Researcher: The target is sporulation protein YabP from Eubacteriales: MTDERKSSTKTPHSLILENRKLLTATGVSNVDSFDEDTIIAYTDLGEIVIKGKGLHISKLNLETGEMNLDGEINSVSYSENQSASTGFFSKLFK

The starting minibinder is: SRLMRRRLALLGVDIDEVRPQFREPFRRLTRRLRAEYDEAARRARGMSEAERREAMQELLQQMIEAMYALFREVRAIEEALAQ

Modelled complex:
């Protein structure tokens, strides 16, 4: 039995990386910090660190948990630090 | 490290002086963006919850673009100094 309303308010985390140039993430609860070389964000599964060159967050919707970025992506890694509402944009949306 | 600072000093470039100079513009931008967010949030109180979220979402994207513009400017200066 599936609770559709609970599922729509808490998006599972997923990550789609295309050609090492376009990254689409879901389940992003906030963004800790970013620049052209590094993006650090929080998910229910931990802190995600994306490193590369010319990185640009092209869309960020913290209400839906969607994050799109482009650039040259060199690595994506997770850390076991649990996310909290401590990021730069954490108070804007949940 | 200490060794890295001594190497840079021998080249006649004080990386600590250059880097601290860029920290002030970054701090000023962040403070301005926070003030703009607070003002926008105050203006949005008369909107529906959905309208307020859309307005704040647009502001969020504008803030991200402003930060990237500053990052590009800093990178360009650092690259010029490294040549």
């Amino acid at each position: 039995m599936t609770d559709e309303r609970k599922s729509s308010t808490k998006t599972p985390h997923s990550l789609i990386l295309e050609n090492r140039k376009l990254l689409t993430a879901t389940g992003v609860s906030n963004v800790d910090s970013f620049d052209e070389d590094t993006i650090i964000a929080y998910t229910d599964l931990g802190e995600i660190v994306i490193k590369g060159k010319g990185l640009h967050i092209s869309k960020l919707n913290l209400e839906t948990g969607e994050m799109n970025l482009d650039g040259e992506i060199n690595s994506v890694s997770y850390s076991e630090n649990q996310s909290a509402s401590t990021g730069f944009f954490s108070k804007l949306f949940k | 490290s200490r060794l890295m600072r001594r190497r840079l000093a021998l080249l006649g470039v004080d990386i600590d002086e250059v880097r601290p100079q860029f920290r002030e513009p970054f701090r000023r931008l962040t403070r301005r963006l926070r003030a703009e967010y607070d003002e926008a949030a105050r203006r949005a109180r008369g909107m529906s919850e959905a309208e307020r979220r859309e307005a704040m979402q647009e502001l969020l994207q504008q803030m991200i673009e402003a930060m990237y513009a500053l990052f590009r400017e800093v990178r360009a200066i650092e690259e010029a100094l490294a040549q």

Modeller: All structures and binding effects discussed here are predicted, not measured.

Researcher: What does L60G do in the binder's third helix?

Modeller: It is predicted to be harmful, so the starting design remains the current lead. Binder L60 rests against target L60 and F89, and the mutant has no reliable pose. Glycine probably removes that hydrophobic contact and loosens the helix.

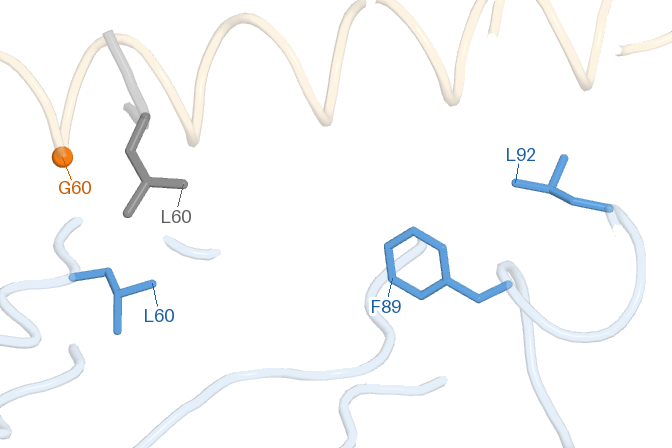
L60G beside target L60, F89 and L92, with the old side chain gray, the new orange and target residues blue. Only one of the repeated predictions is pictured each time, with dashes for its possible hydrogen bonds; a bond that most other predictions lack is treated as absent in the text.

Researcher: What about Y68Q+F71Y, further along that helix?

Modeller: It ranks far lower and cannot be placed confidently. Both original rings contact target F34, D35 and E36, and binder Y68 also hydrogen-bonds to the target backbone at D35 and I57. Making this aromatic patch more polar may weaken its packing, though neither mutation is isolated.

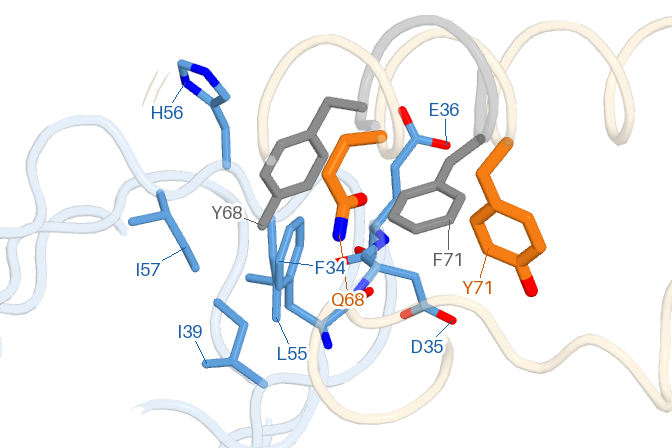
Y68Q+F71Y overlaid on the earlier pose, near target F34, D35, E36 and I57.

Researcher: And the charge reversal E65R?

Modeller: Its predicted effect is strongly negative. Binder E65, in helix 3, hydrogen-bonds to H56 on a target strand. Arginine is longer and cannot accept that bond, but with no dependable pose the cause is uncertain.

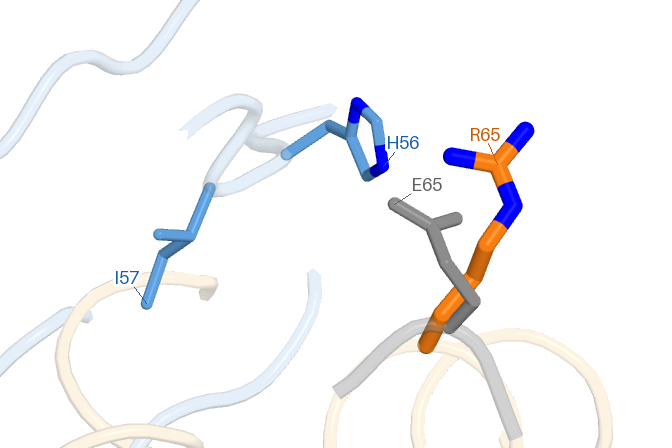
E65R overlaid on the earlier pose, beside target H56 and I57.

Researcher: How does E65P compare with the current lead?

Modeller: It is predicted to be harmless, but is not kept. The bond to target H56 disappears and the binder shifts: its R6 pairs with target D32, while its R7 and L10 replace its L60 and I64 against target F89. These contacts may offset the loss.

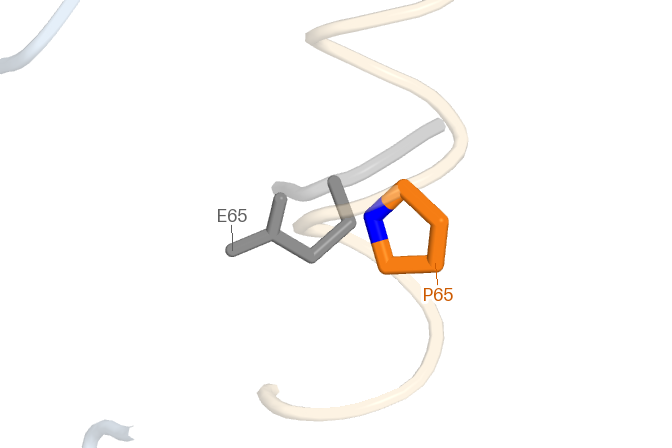
E65P, with the old binder overlaid on the new pose.

Researcher: What happens with I64F+R75K, both in helix 3?

Modeller: It is predicted to bind far worse, with no trustworthy pose. Binder I64 sits among target F34, I57, L60 and F89, where a ring may be too bulky. Binder R75 forms salt bridges with target E36 and D37, which lysine might reach less well. Either could be responsible.

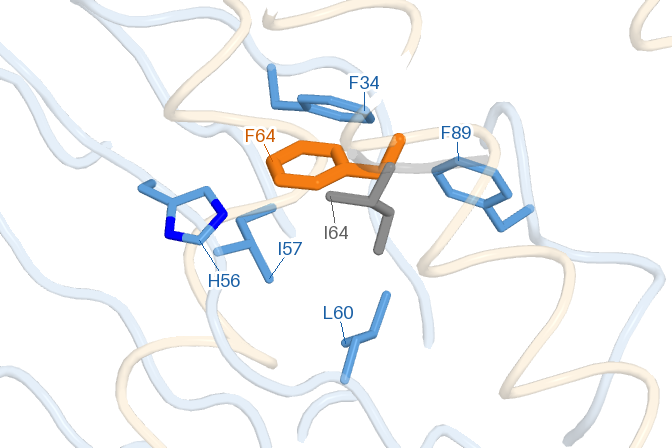
I64F overlaid on the earlier pose, among target F34, I57, L60 and F89.

Researcher: And L3I+Y37R, in helices 1 and 2?

Modeller: This mutant ranks higher and becomes the current lead. Binder I3 meets target V31 and F34, where leucine had no stable contact, while R37 gives up tyrosine's contact with target L92. The pose shifts, bringing binder R6 into a salt bridge with target D32 and binder R7 onto target F89. Engaging helix 1 plausibly outweighs what is lost.

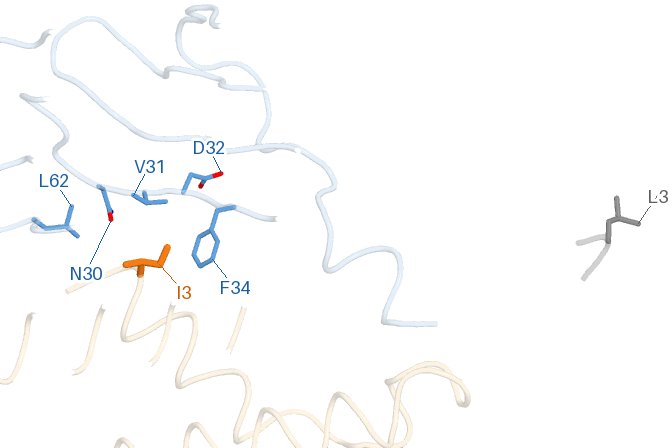
L3I near target V31, D32 and F34, with the old binder overlaid on the new pose.

Researcher: What does R7F+V18L do?

Modeller: It is predicted to be helpful, and both mutations are carried forward. Binder position 7 moves from target F89 to F34, pairing two aromatic rings. In the binder's loop, the longer L18 reaches target L92 as well as F93. Either may bury more hydrophobic surface.

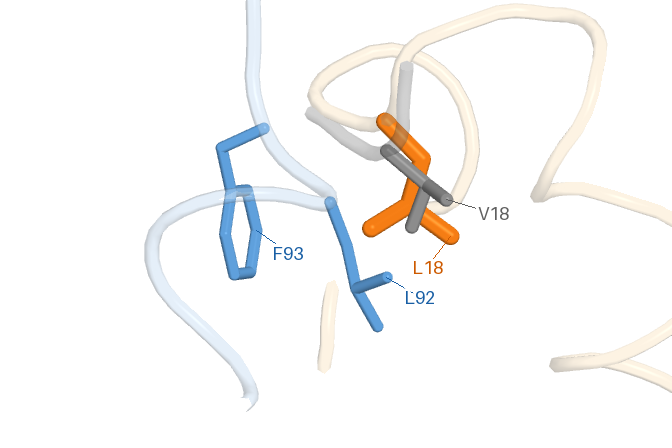
V18L beside target L92 and F93.

Researcher: What if position 3 reverts, with I3L?

Modeller: The predicted effect is neutral, and I3 stays. Leucine only grazes target V31 and F34, so isoleucine's closer fit seems dispensable in this background.

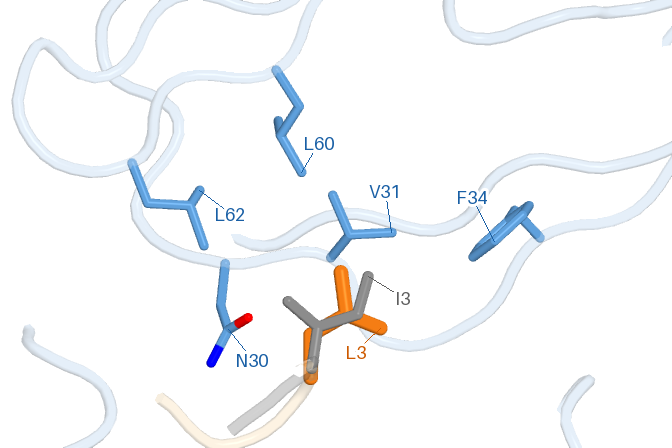
I3L near target N30, V31, F34 and L60.

Researcher: How about R19D+I64L?

Modeller: It is predicted to bind worse. Binder D19 keeps a backbone hydrogen bond with target L92 but loses arginine's packing along L92, F93 and K94. Binder L64 loses contact with target I57. A shorter loop side chain and altered branching in the helix could both contribute.

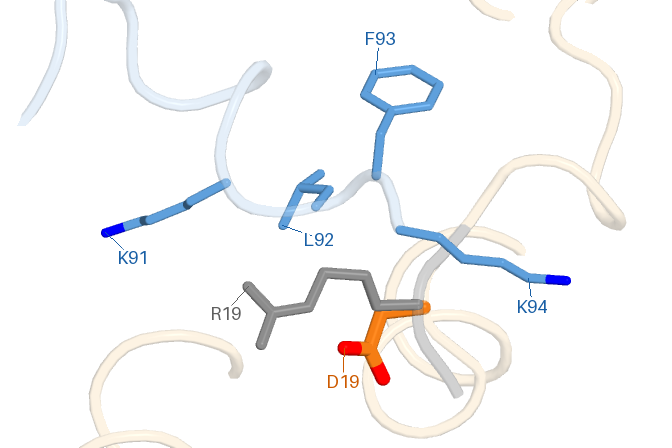
R19D beside target K91, L92, F93 and K94.

Researcher: And E17D+I64M?

Modeller: It ranks lower. Both positions keep their partners, so their own contacts do not explain this. Elsewhere, binder Q61 loses its bond to the backbone of target I57, and binder Y68 leaves target L55, which suggests helix 3 sits less snugly.

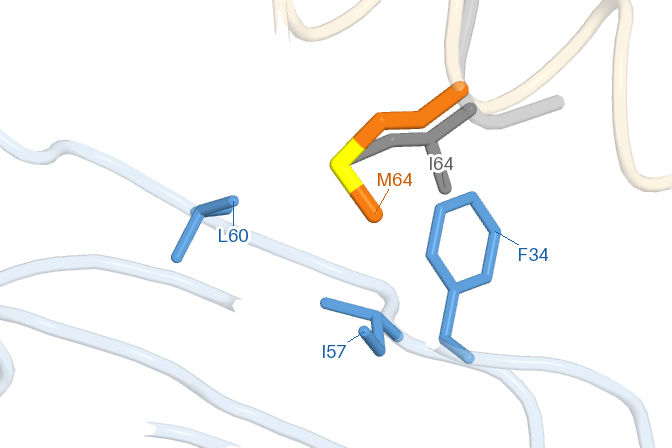
I64M among target F34, I57 and L60.

Researcher: What does Y68H do?

Modeller: It ranks about level, and tyrosine stays. Histidine no longer reaches target E36 or L55, but still lies against F34 and H56 and bonds to the I57 backbone. A smaller ring that can donate a hydrogen bond apparently suffices.

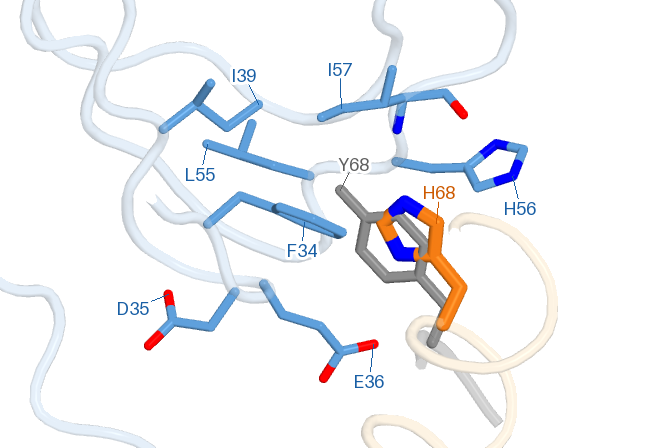
Y68H near target F34, E36, L55, H56 and I57.

Researcher: What about F22Q+V74L, in helices 2 and 3?

Modeller: It is predicted to be very harmful. Binder F22 and V74 both cover target L92, with V74 also touching target F88, and neither replacement holds a contact. The pose shifts and binder R6 loses target D32. Hydrophobic cover of this target helix seems important, though the mutations cannot be separated.

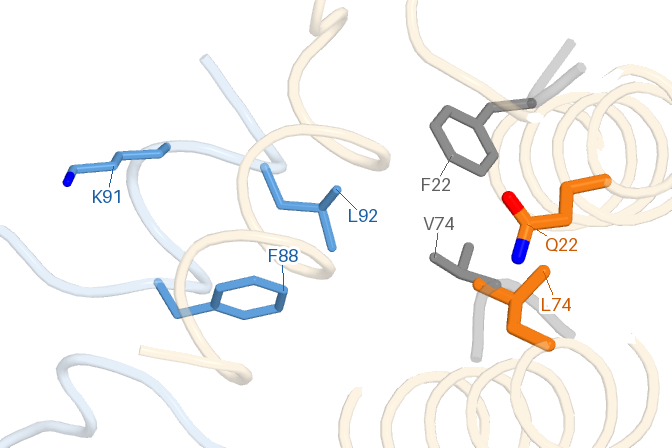
F22Q+V74L near target F88, K91 and L92.

Researcher: And M56E, in helix 3?

Modeller: Its predicted effect is positive, and it joins the current lead. Neither residue steadily touches the target in this pose, so direct contacts offer no explanation, although binder Q61 gains a contact with target K59. Glutamate may simply suit an exposed position better.

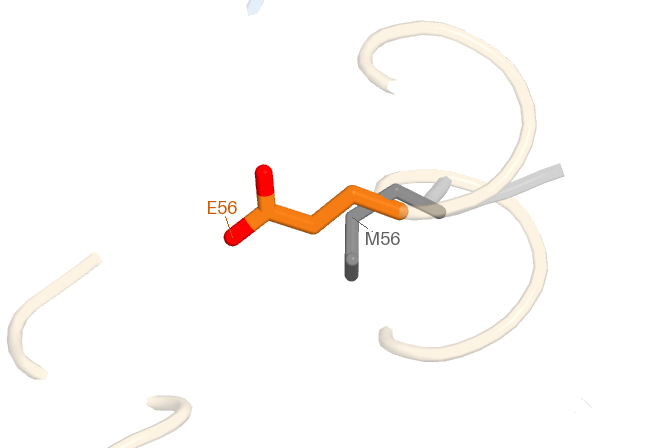
M56E on the binder, with no target residue close enough to draw.

Researcher: How does L10V+R75Y fare?

Modeller: It ranks far lower. Binder L10 leans on target F89, which the shorter valine misses, and binder L70 loses F89 too. Uncharged tyrosine cannot keep the salt bridge from binder R75 to target E36. Either loss could matter.

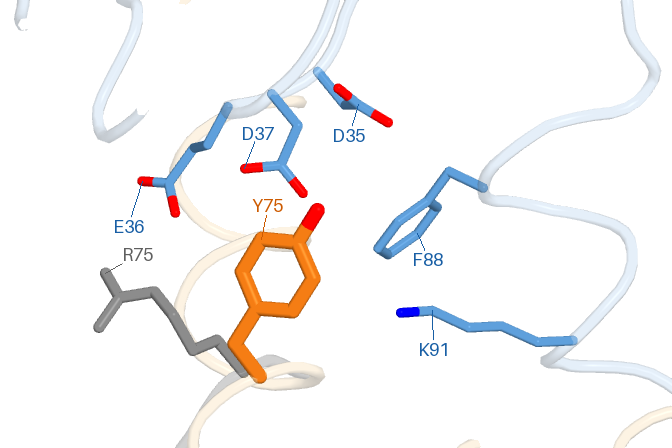
R75Y near target D35, E36, D37 and F88.

Researcher: What about Q57N+E65L?

Modeller: It is predicted to bind much worse. The shorter binder N57 still touches target N61 but loses E63 and the bond to the L62 backbone. Binder L65 leaves target H56, and binder Q61 loses its bonds to the target backbone at I57 and S58. The polar network along this strand appears to unravel.

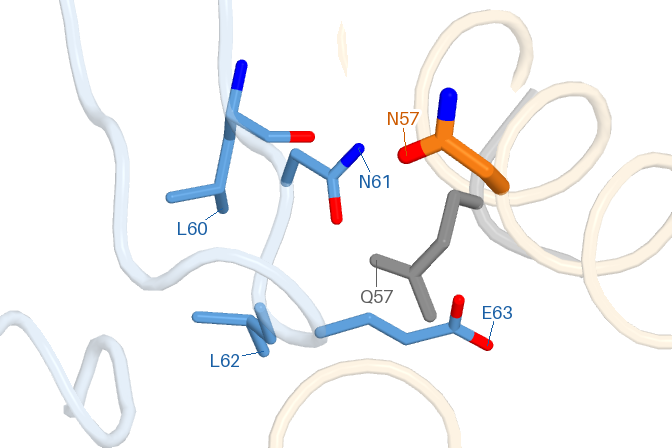
Q57N beside target L60, N61, L62 and E63.

Researcher: And F26W+E65K?

Modeller: The predicted effect is negative. In helix 2, the larger W26 settles against target F89 and L92, which phenylalanine only brushes. However, binder K65 loses target H56, and binder Q61 and Y68 also shed contacts. Those losses probably outweigh the added packing.

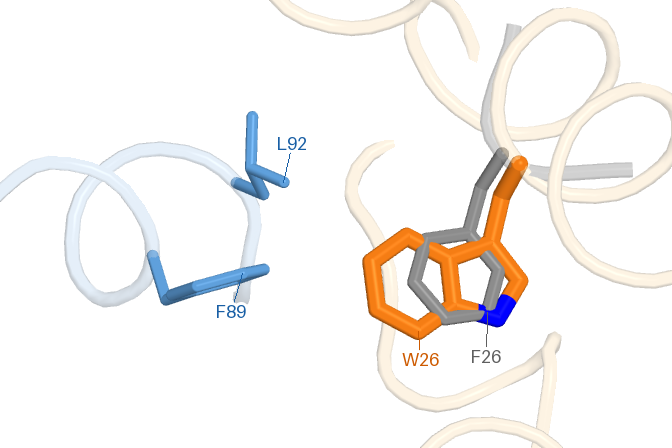
F26W beside target F89 and L92.

Researcher: What does R19E do in the loop?

Modeller: It is predicted to be harmful. Glutamate keeps the packing along target L92, F93 and K94, but lacks arginine's hydrogen bond to the F93 backbone. Binder Q61 also loses target K59. As with aspartate, an acidic side chain may be a poor partner for backbone carbonyls, despite the target lysines nearby.

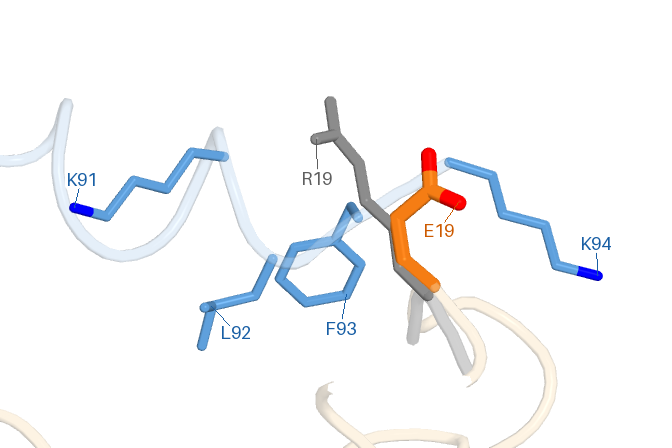
R19E beside target K91, L92, F93 and K94.

Researcher: And R23A+E65L?

Modeller: It ranks much lower. Alanine in helix 2 removes a positive charge near target K94, which should ease repulsion. Yet binder L65 again loses target H56, and binder Q61 loses the same backbone bonds. The repeated pattern points to E65L, though it never appears alone.

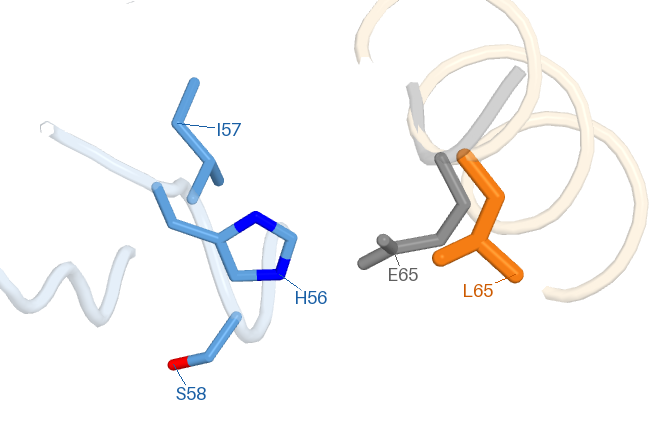
E65L beside target H56, I57 and S58.

Researcher: Which design is best overall?

Modeller: The one carrying L3I+R7F+V18L+Y37R+M56E. It is predicted to bind far better than the start, with a confidently modelled interface: SRIMRRFLALLGVDIDELRPQFREPFRRLTRRLRAERDEAARRARGMSEAERREAEQELLQQMIEAMYALFREVRAIEEALAQ

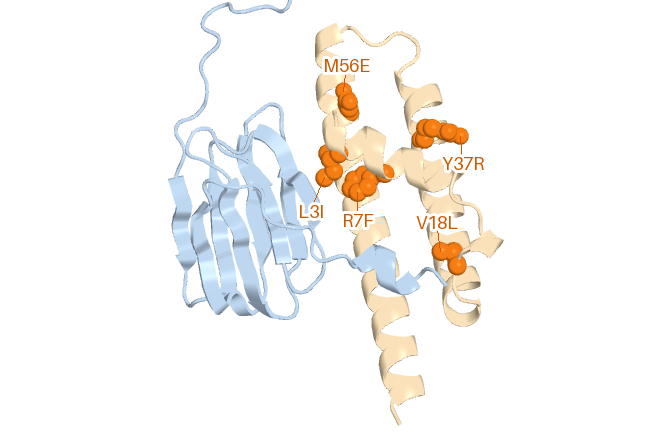
The final complex, with the target pale blue, the binder pale orange and side chains that differ from the start as orange spheres.

Researcher: What does this target want from a binder?

Modeller: The predictions favor covering two hydrophobic patches. Target F34, I57 and L60 take binder I64, with rings at binder positions 7, 68 and 71 gathered around F34; tyrosine or histidine serves at 68. Target F88, F89, L92 and F93 take nonpolar side chains such as binder L10, L18, F22, L70 and V74.

Around these, they favor long polar side chains: binder Q57, Q61 and R19 bonding to the target backbone, binder E65 meeting target H56, and binder R6 and R75 pairing with target D32 and E36. Glutamate is preferred to methionine at binder position 56, outside the interface.

In the binder, they argue against glycine at 60, acidic residues at 19, and positive residues or leucine at 65, where only proline is tolerated, with a shift in pose. Replacing I64 or trimming the hydrophobic cover also looks unfavorable, though much of this evidence comes from paired mutations.